The target was an Immunity protein 63 domain-containing protein from Actinomycetes.

Target sequence: MMTGFVDEIEATIGRILSDRGLVLIETFDGSDSGGRKLNVAYFANSECKIQIYYWAREAETNCMIGLPDAPNEFGLLSKSKKWQFLTRFVKKPDLPLAEIAEQARLELVSFANPLEWVGDRIDRFYDVALAGMKKRYGG

Starting minibinder: MLEEYRRLLEELDLDYEEFKEVARNYPGARELFLDRIYDEAEEQGIELDEEEEEEIHRLVDRKIDYVREEARRERRRR

The predicted pose of the binder on its target:
């Protein structure tokens, strides 16, 4: 089935992606190595790749950024450090982790669905993440 | 570099109960733990090579998996 997860992404955050020239290049709809449902969509422009995923075992919808040479594989289980979370280079508040986690949880549920949250994170952090990726991992 | 990497992990040796609470209650726990580790490395001027980053990701995964397995065992004891 070609519809579903990708259709939701395009309906929810398609403009945020297209404003940055990010075009769908590959999808994965199946299971991770432990048999858990996994959906991954890979987008690319001339400077980077973005993967957006839903991982049922973790109940997590999120995204990661890679440079154009990043392999199209699920970033959380990749042995390559070419996929990073968008927040990798964002300065975080100096708070206990439990407080940061609670703030993150509340922010997540404040959106109508997790893909709107992902869109907000791309909108806010893409530029910083791309600059950091180029500086740290650019060759 | 390996020694500074190990010290980095020791300084991020969170209270075990706090670690468990975060890992159990927030699906994105890996992101938060990695962010904290990377922030600390940058603050201390520690440069991590590719193998060290891979090991950090692996250790965080293993720790989260352990805590989540423990939670499942507790539910099965009923």
């Amino acid at each position: 089935m070609m519809t579903g997860f990708v259709d939701e992404i395009e309906a929810t955050i398609g403009r945020i992606l297209s404003d940055r020239g990010l075009v769908l290049i590959e999808t994965f709809d199946g299971s991770d190595s432990g048999g858990r449902k996994l959906n991954v969509a890979y987008f690319a422009n001339s400077e980077c790749k973005i993967q957006i995923y839903y991982w049922a075992r973790e109940a997590e919808t999120n995204c990661m950024i890679g440079l154009p040479d990043a392999p199209n594989e699920f970033g959380l289980l990749s042995k390559s450090k070419k996929w990073q979370f968008l927040t990798r280079f964002v300065k975080k508040p100096d708070l206990p982790l439990a407080e940061i986690a609670e703030q993150a949880r509340l922010e997540l549920v404040s959106f109508a669905n997790p893909l709107e949250w992902v869109g907000d994170r791309i909108d806010r952090f893409y530029d910083v993440a791309l600059a950091g990726m180029k500086k740290r991992y650019g060759g | 570099m390996l020694e500074e990497y190990r010290r980095l992990l020791e300084e991020l040796d969170l209270d075990y109960e706090e670690f468990k609470e975060v890992a159990r209650n927030y699906p994105g726990a890996r992101e938060l733990f990695l962010d904290r580790i990377y922030d600390e490395a940058e603050e201390q001027g520690i440069e991590l090579d590719e193998e060290e980053e891979e090991e950090i990701h692996r250790l965080v995964d293993r720790k989260i998996d352990y805590v989540r397995e423990e939670a499942r065992r507790e539910r099965r004891r009923r």

All structures and binding outcomes here were computed predictions, not measurements.

Round 1 combined R30→Y/D35→E in the binder's third helix, and the variant ranked lower than the start. Y30 lay against target L76, as arginine had. E35 kept the hydrogen bond to target T87 and added another to the R88 backbone, plus a salt bridge to K92. These gains did not explain the decline, and neither replacement could be blamed alone. Both were dropped.

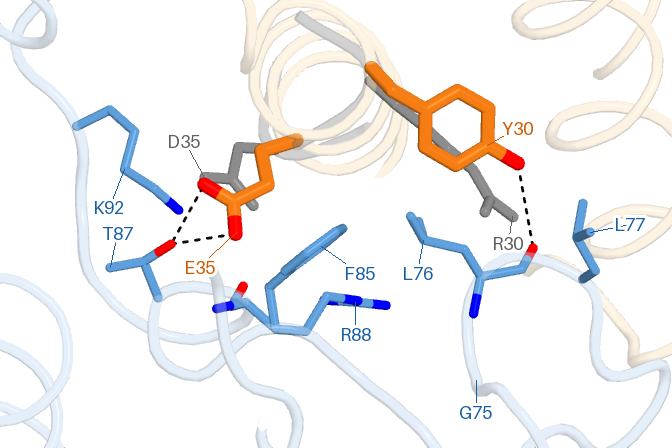
R30→Y/D35→E near target L76, T87, R88 and K92, with old side chains gray, new ones orange and target residues blue. Here and below, any dashes link polar atoms that lie close in one sampled model; the text follows the consensus of the predictions, so the two can differ.

In round 2, D35→N was predicted to strengthen binding and entered the running best. Asparagine, a neutral amide of about aspartate's size, still hydrogen-bonded to target T87 and rested against K92, though it lost the packing on T87. With no contact gained, one possible reason was that a neutral group costs less to withdraw from water.

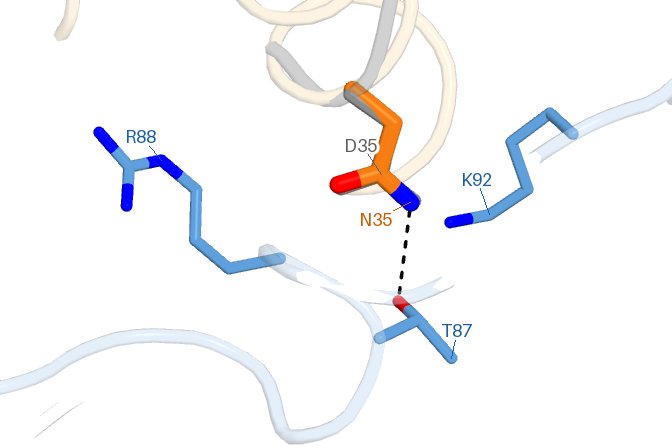
D35→N beside target T87, R88 and K92.

Round 3, R30→P, left the ranking about level and was not kept. Arginine had touched target W55, E58 and L76, pairing with E58 but sitting near the positive R57. Proline retained only the packing on E58 and L76. Losing an attraction and a repulsion together may have evened out.

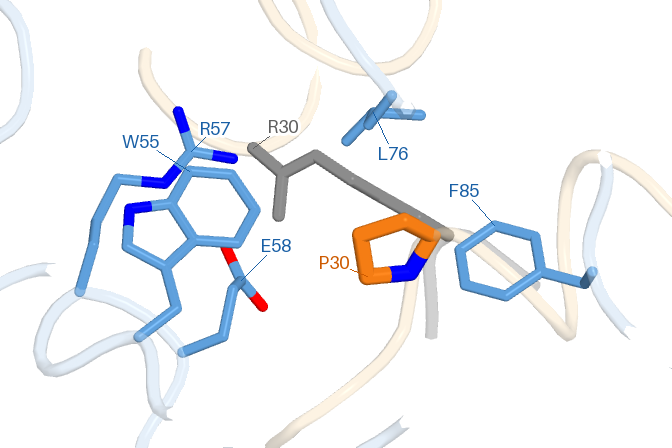
R30→P among target W55, R57, E58 and L76.

With H57→S in the fourth helix, round 4 ranked about the same as the running best, which stayed in place. Histidine had only grazed target Q84, and serine made no lasting contact, so there seemed little to lose.

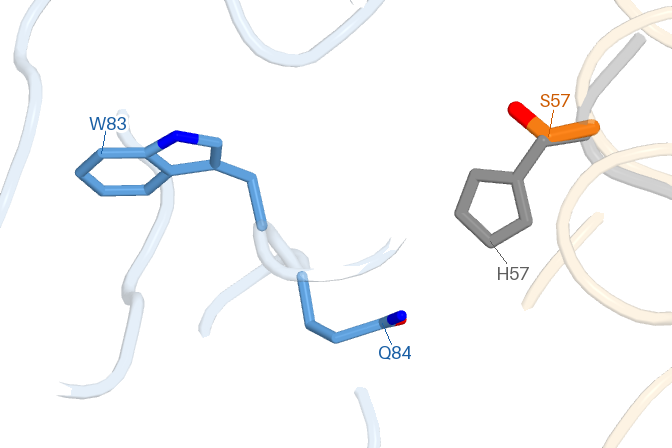
H57→S near target W83 and Q84.

Round 5 paired V22→Y/Y38→E, and the modelled interaction became much weaker. In the second helix, valine had nestled against target L97, A98 and A101. The larger tyrosine left L97 and hydrogen-bonded to target E102, while binder E18 lost its bonds to the target backbone. In the third helix, E38 kept tyrosine's contact with target R88 and added a salt bridge. Crowding at position 22 was a plausible cause, but neither replacement was tested alone, and both were discarded.

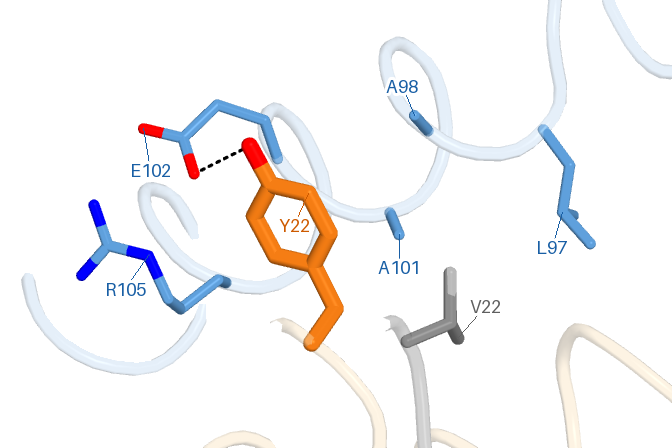
V22→Y beside target L97, A98, A101 and E102.

E31→W, in round 6, ranked far worse and was rejected. From the third helix, glutamate had hydrogen-bonded to target N62 and T87, formed a salt bridge with R121 and leaned on F85. Tryptophan touched target F85, A104 and W117 but made none of the polar links. Added nonpolar surface apparently could not substitute for a carboxylate matched to hydrogen-bond donors and a positive charge.

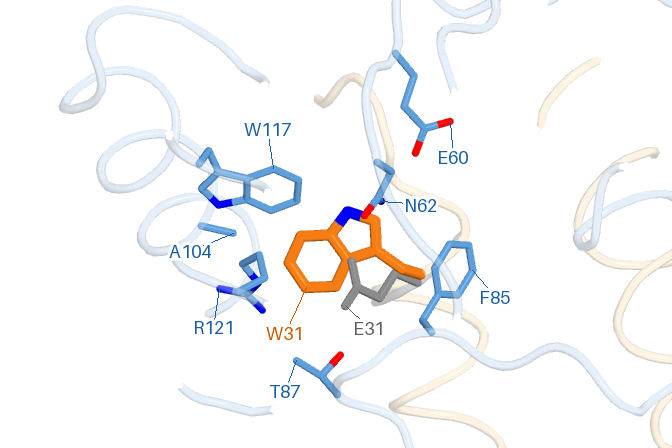
E31→W among target N62, F85, T87, W117 and R121.

Round 7 made E18→D in the second helix, with little change in predicted binding. Glutamate had reached the backbone of target L97 and A98, whereas the shorter aspartate merely touched A98. The lost hydrogen bonds seemed to contribute little, perhaps because water could replace them. The running best kept E18.

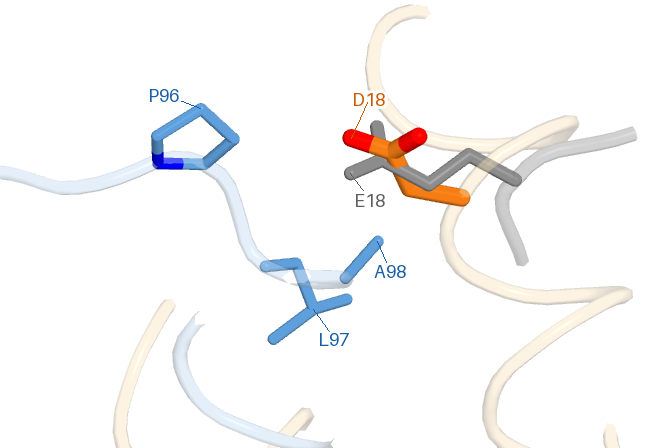
E18→D next to target P96, L97 and A98.

In round 8, E31→R was far inferior by the score and was set aside. The variant could not be placed reliably on the target, so its contacts were unknown. A positive side chain where glutamate had paired with target R121 would be expected to repel it. As with tryptophan, losing the carboxylate's polar network was the likely problem.

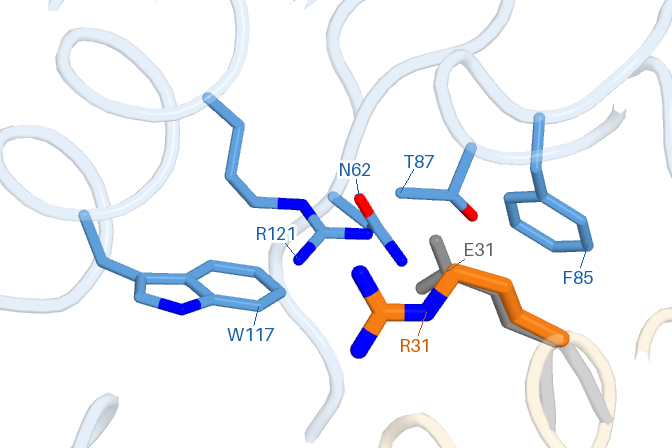
E31→R, laid onto the earlier design's pose, near target N62, T87 and R121.

Round 9 tried E18→S, which ranked about level and was not adopted. Serine only brushed target L97, giving up glutamate's backbone hydrogen bonds, while binder P27 gained a contact with target L108. Together with the aspartate result, this suggested that position 18 did not need a long side chain.

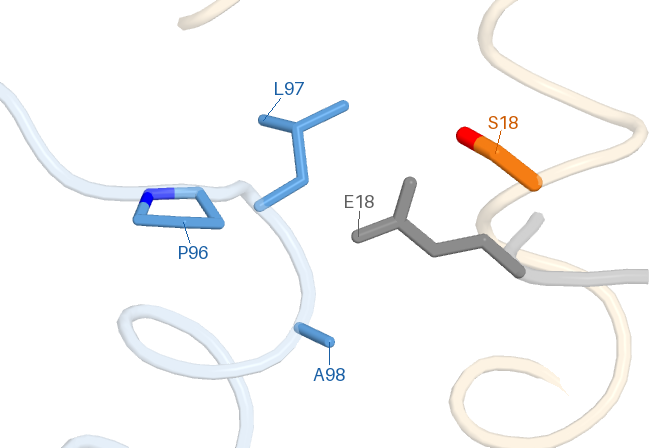
E18→S next to target P96, L97 and A98.

The replacement in round 10 was Y26→N, in the loop between the second and third helices, and the modelled interaction held steady. The ring had lain against target A104 and R105, whereas asparagine scarcely reached A101 and R105. Binder E18 and V22 also loosened their contact with target L97. The ring appeared dispensable, although Y26 stayed in the running best.

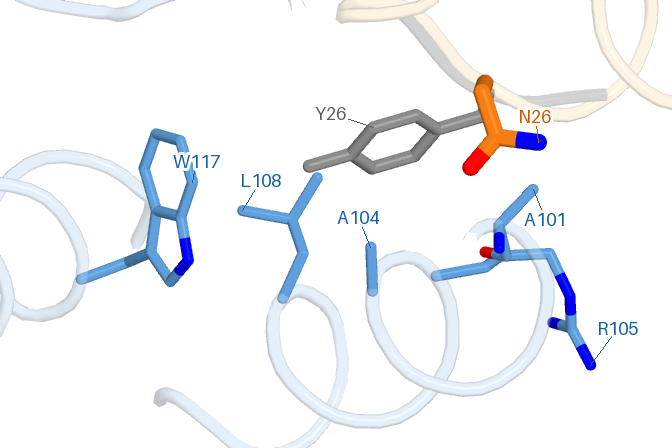
Y26→N near target A101, A104 and R105.

Round 11, N35→E, was predicted to weaken binding greatly, so N35 remained. Glutamate preserved the hydrogen bond to target T87 and the contact with K92, and added packing against T87. Farther away, binder E53 lost its packing on target Y137. These modest shifts did not account for so large a drop, though the longer side chain may have fitted this site poorly.

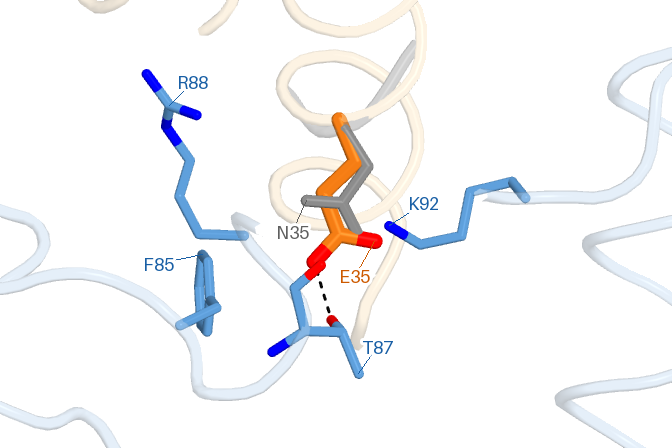
N35→E beside target F85, T87, R88 and K92.

Round 12 introduced P27→L/R30→H, which ranked higher and became the running best. In the loop, proline had rested on target E60, while leucine only skimmed E58 and A59. H30 kept arginine's packing on target W55, E58 and L76 and added F85, shedding both the E58 salt bridge and the repulsion from R57. Binder Y26 also gained a hydrogen bond to target E102, and binder F19 reached target L97. A compact, mostly neutral ring plausibly suited the aromatic patch, but the credit belonged to the pair.

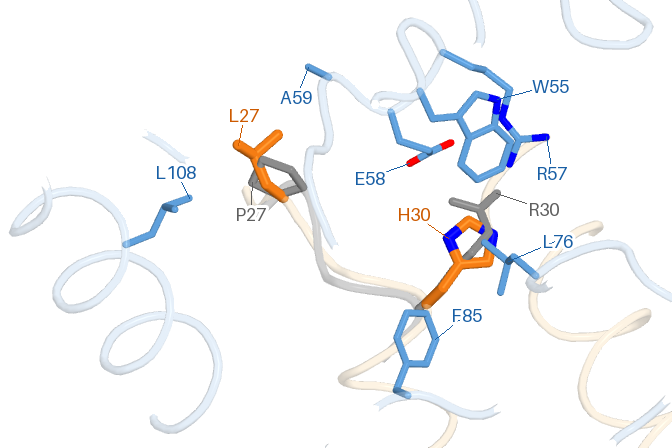
P27→L/R30→H among target W55, E58, A59, L76 and F85.

In round 13, K20→A in the second helix ranked better and was carried forward. Neither residue made a persistent contact with the target, so the interface offered no explanation. Alanine favors helices and may have steadied the binder, or removing a positive charge may have helped indirectly.

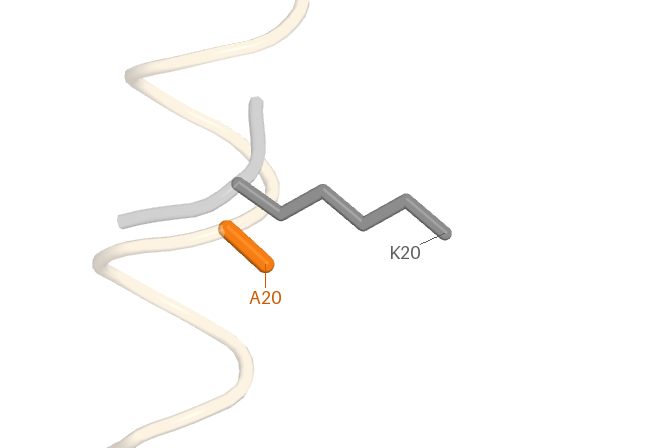
K20→A, with no target residue close enough to be drawn.

Predicted binding was essentially unchanged by H57→D in round 14, and histidine stayed. By then it lay against target K81, and aspartate added a salt bridge to that contact. Binder L34 and D61, however, lost their packing on target F85 and L77, respectively, which may have offset the gain.

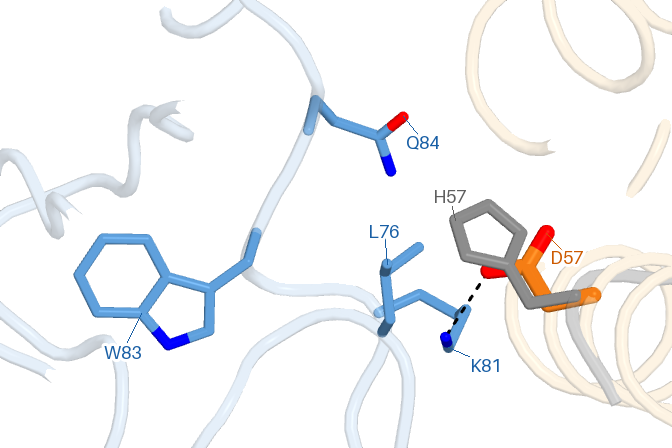
H57→D near target L76, K81, W83 and Q84.

Round 15 restored the starting residue with N35→D and ranked about the same, leaving N35 in place. Aspartate kept the hydrogen bond to target T87 and the packing on K92, with which it also formed a salt bridge. Asparagine's earlier advantage thus seemed to depend on the surrounding design. Negative charge alone was also a poor explanation for glutamate's penalty, making length the likelier one.

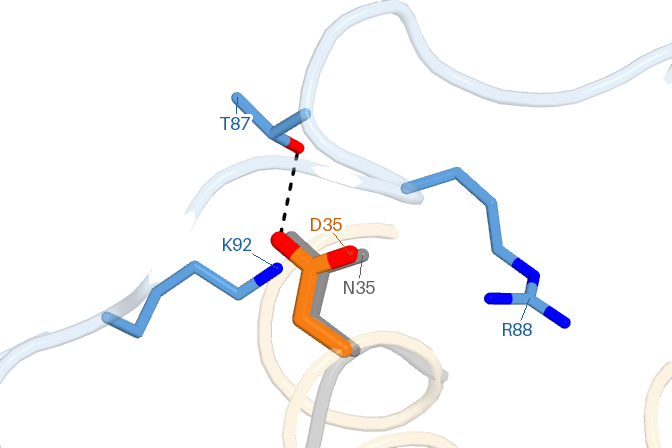
N35→D beside target T87, R88 and K92.

With E53→Y in the fourth helix, round 16 ranked lower and was not retained. Glutamate had formed salt bridges with target R88 and R136. Tyrosine kept the contact with target K81 and the hydrogen bond to Y137, but lost those bridges and the packing on Y137. Binder D39 and E42 picked up salt bridges to the arginines, while binder L34, E54 and H57 lost packing contacts. This basic patch apparently preferred an acid at position 53.

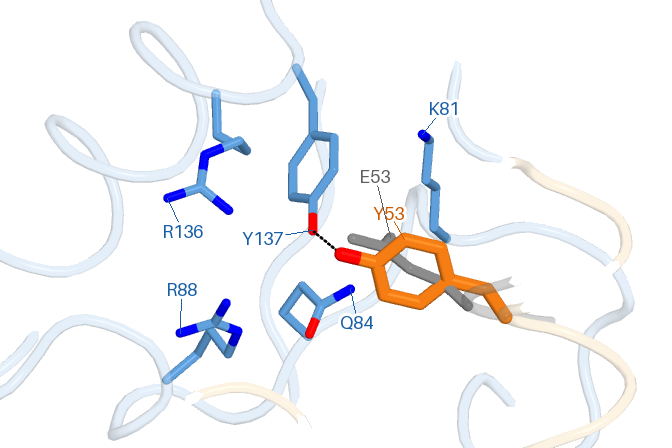
E53→Y among target K81, R88, R136 and Y137.

The best design overall came from round 13 and carried K20→A/P27→L/R30→H/D35→N. It ranked far higher than the start, and its interface was predicted with confidence.

Final sequence: MLEEYRRLLEELDLDYEEFAEVARNYLGAHELFLNRIYDEAEEQGIELDEEEEEEIHRLVDRKIDYVREEARRERRRR

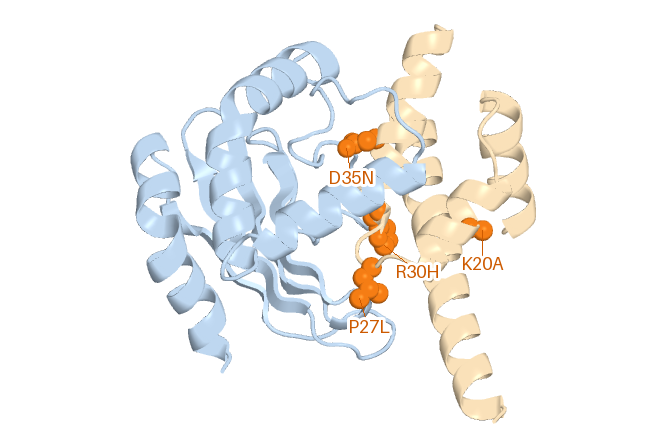
The whole final complex, with the target pale blue, the binder pale orange and the side chains that differ from the start as orange spheres.

Taken together, the predictions favored a binder with glutamate at position 31, facing target N62, T87 and R121, and at position 53, facing target R88, R136 and Y137. Position 35 suited a short hydrogen-bonding partner for target T87, with asparagine matching or beating aspartate. Histidine at 30, against target W55, L76 and F85, was favored together with leucine at 27, and alanine was favored at 20, away from the interface. Binder F19, V22, L32 and F33 covered the nonpolar patch around target L97 and A101, although none was tested alone. Positions 18, 26 and 57 tolerated smaller polar residues.

The predictions disfavored tryptophan or arginine at 31, glutamate at 35, tyrosine at 53 and the pair V22→Y/Y38→E. An added salt bridge was no assurance of stronger predicted binding, and preserving the acidic anchors with well-sized side chains around them appeared to matter more.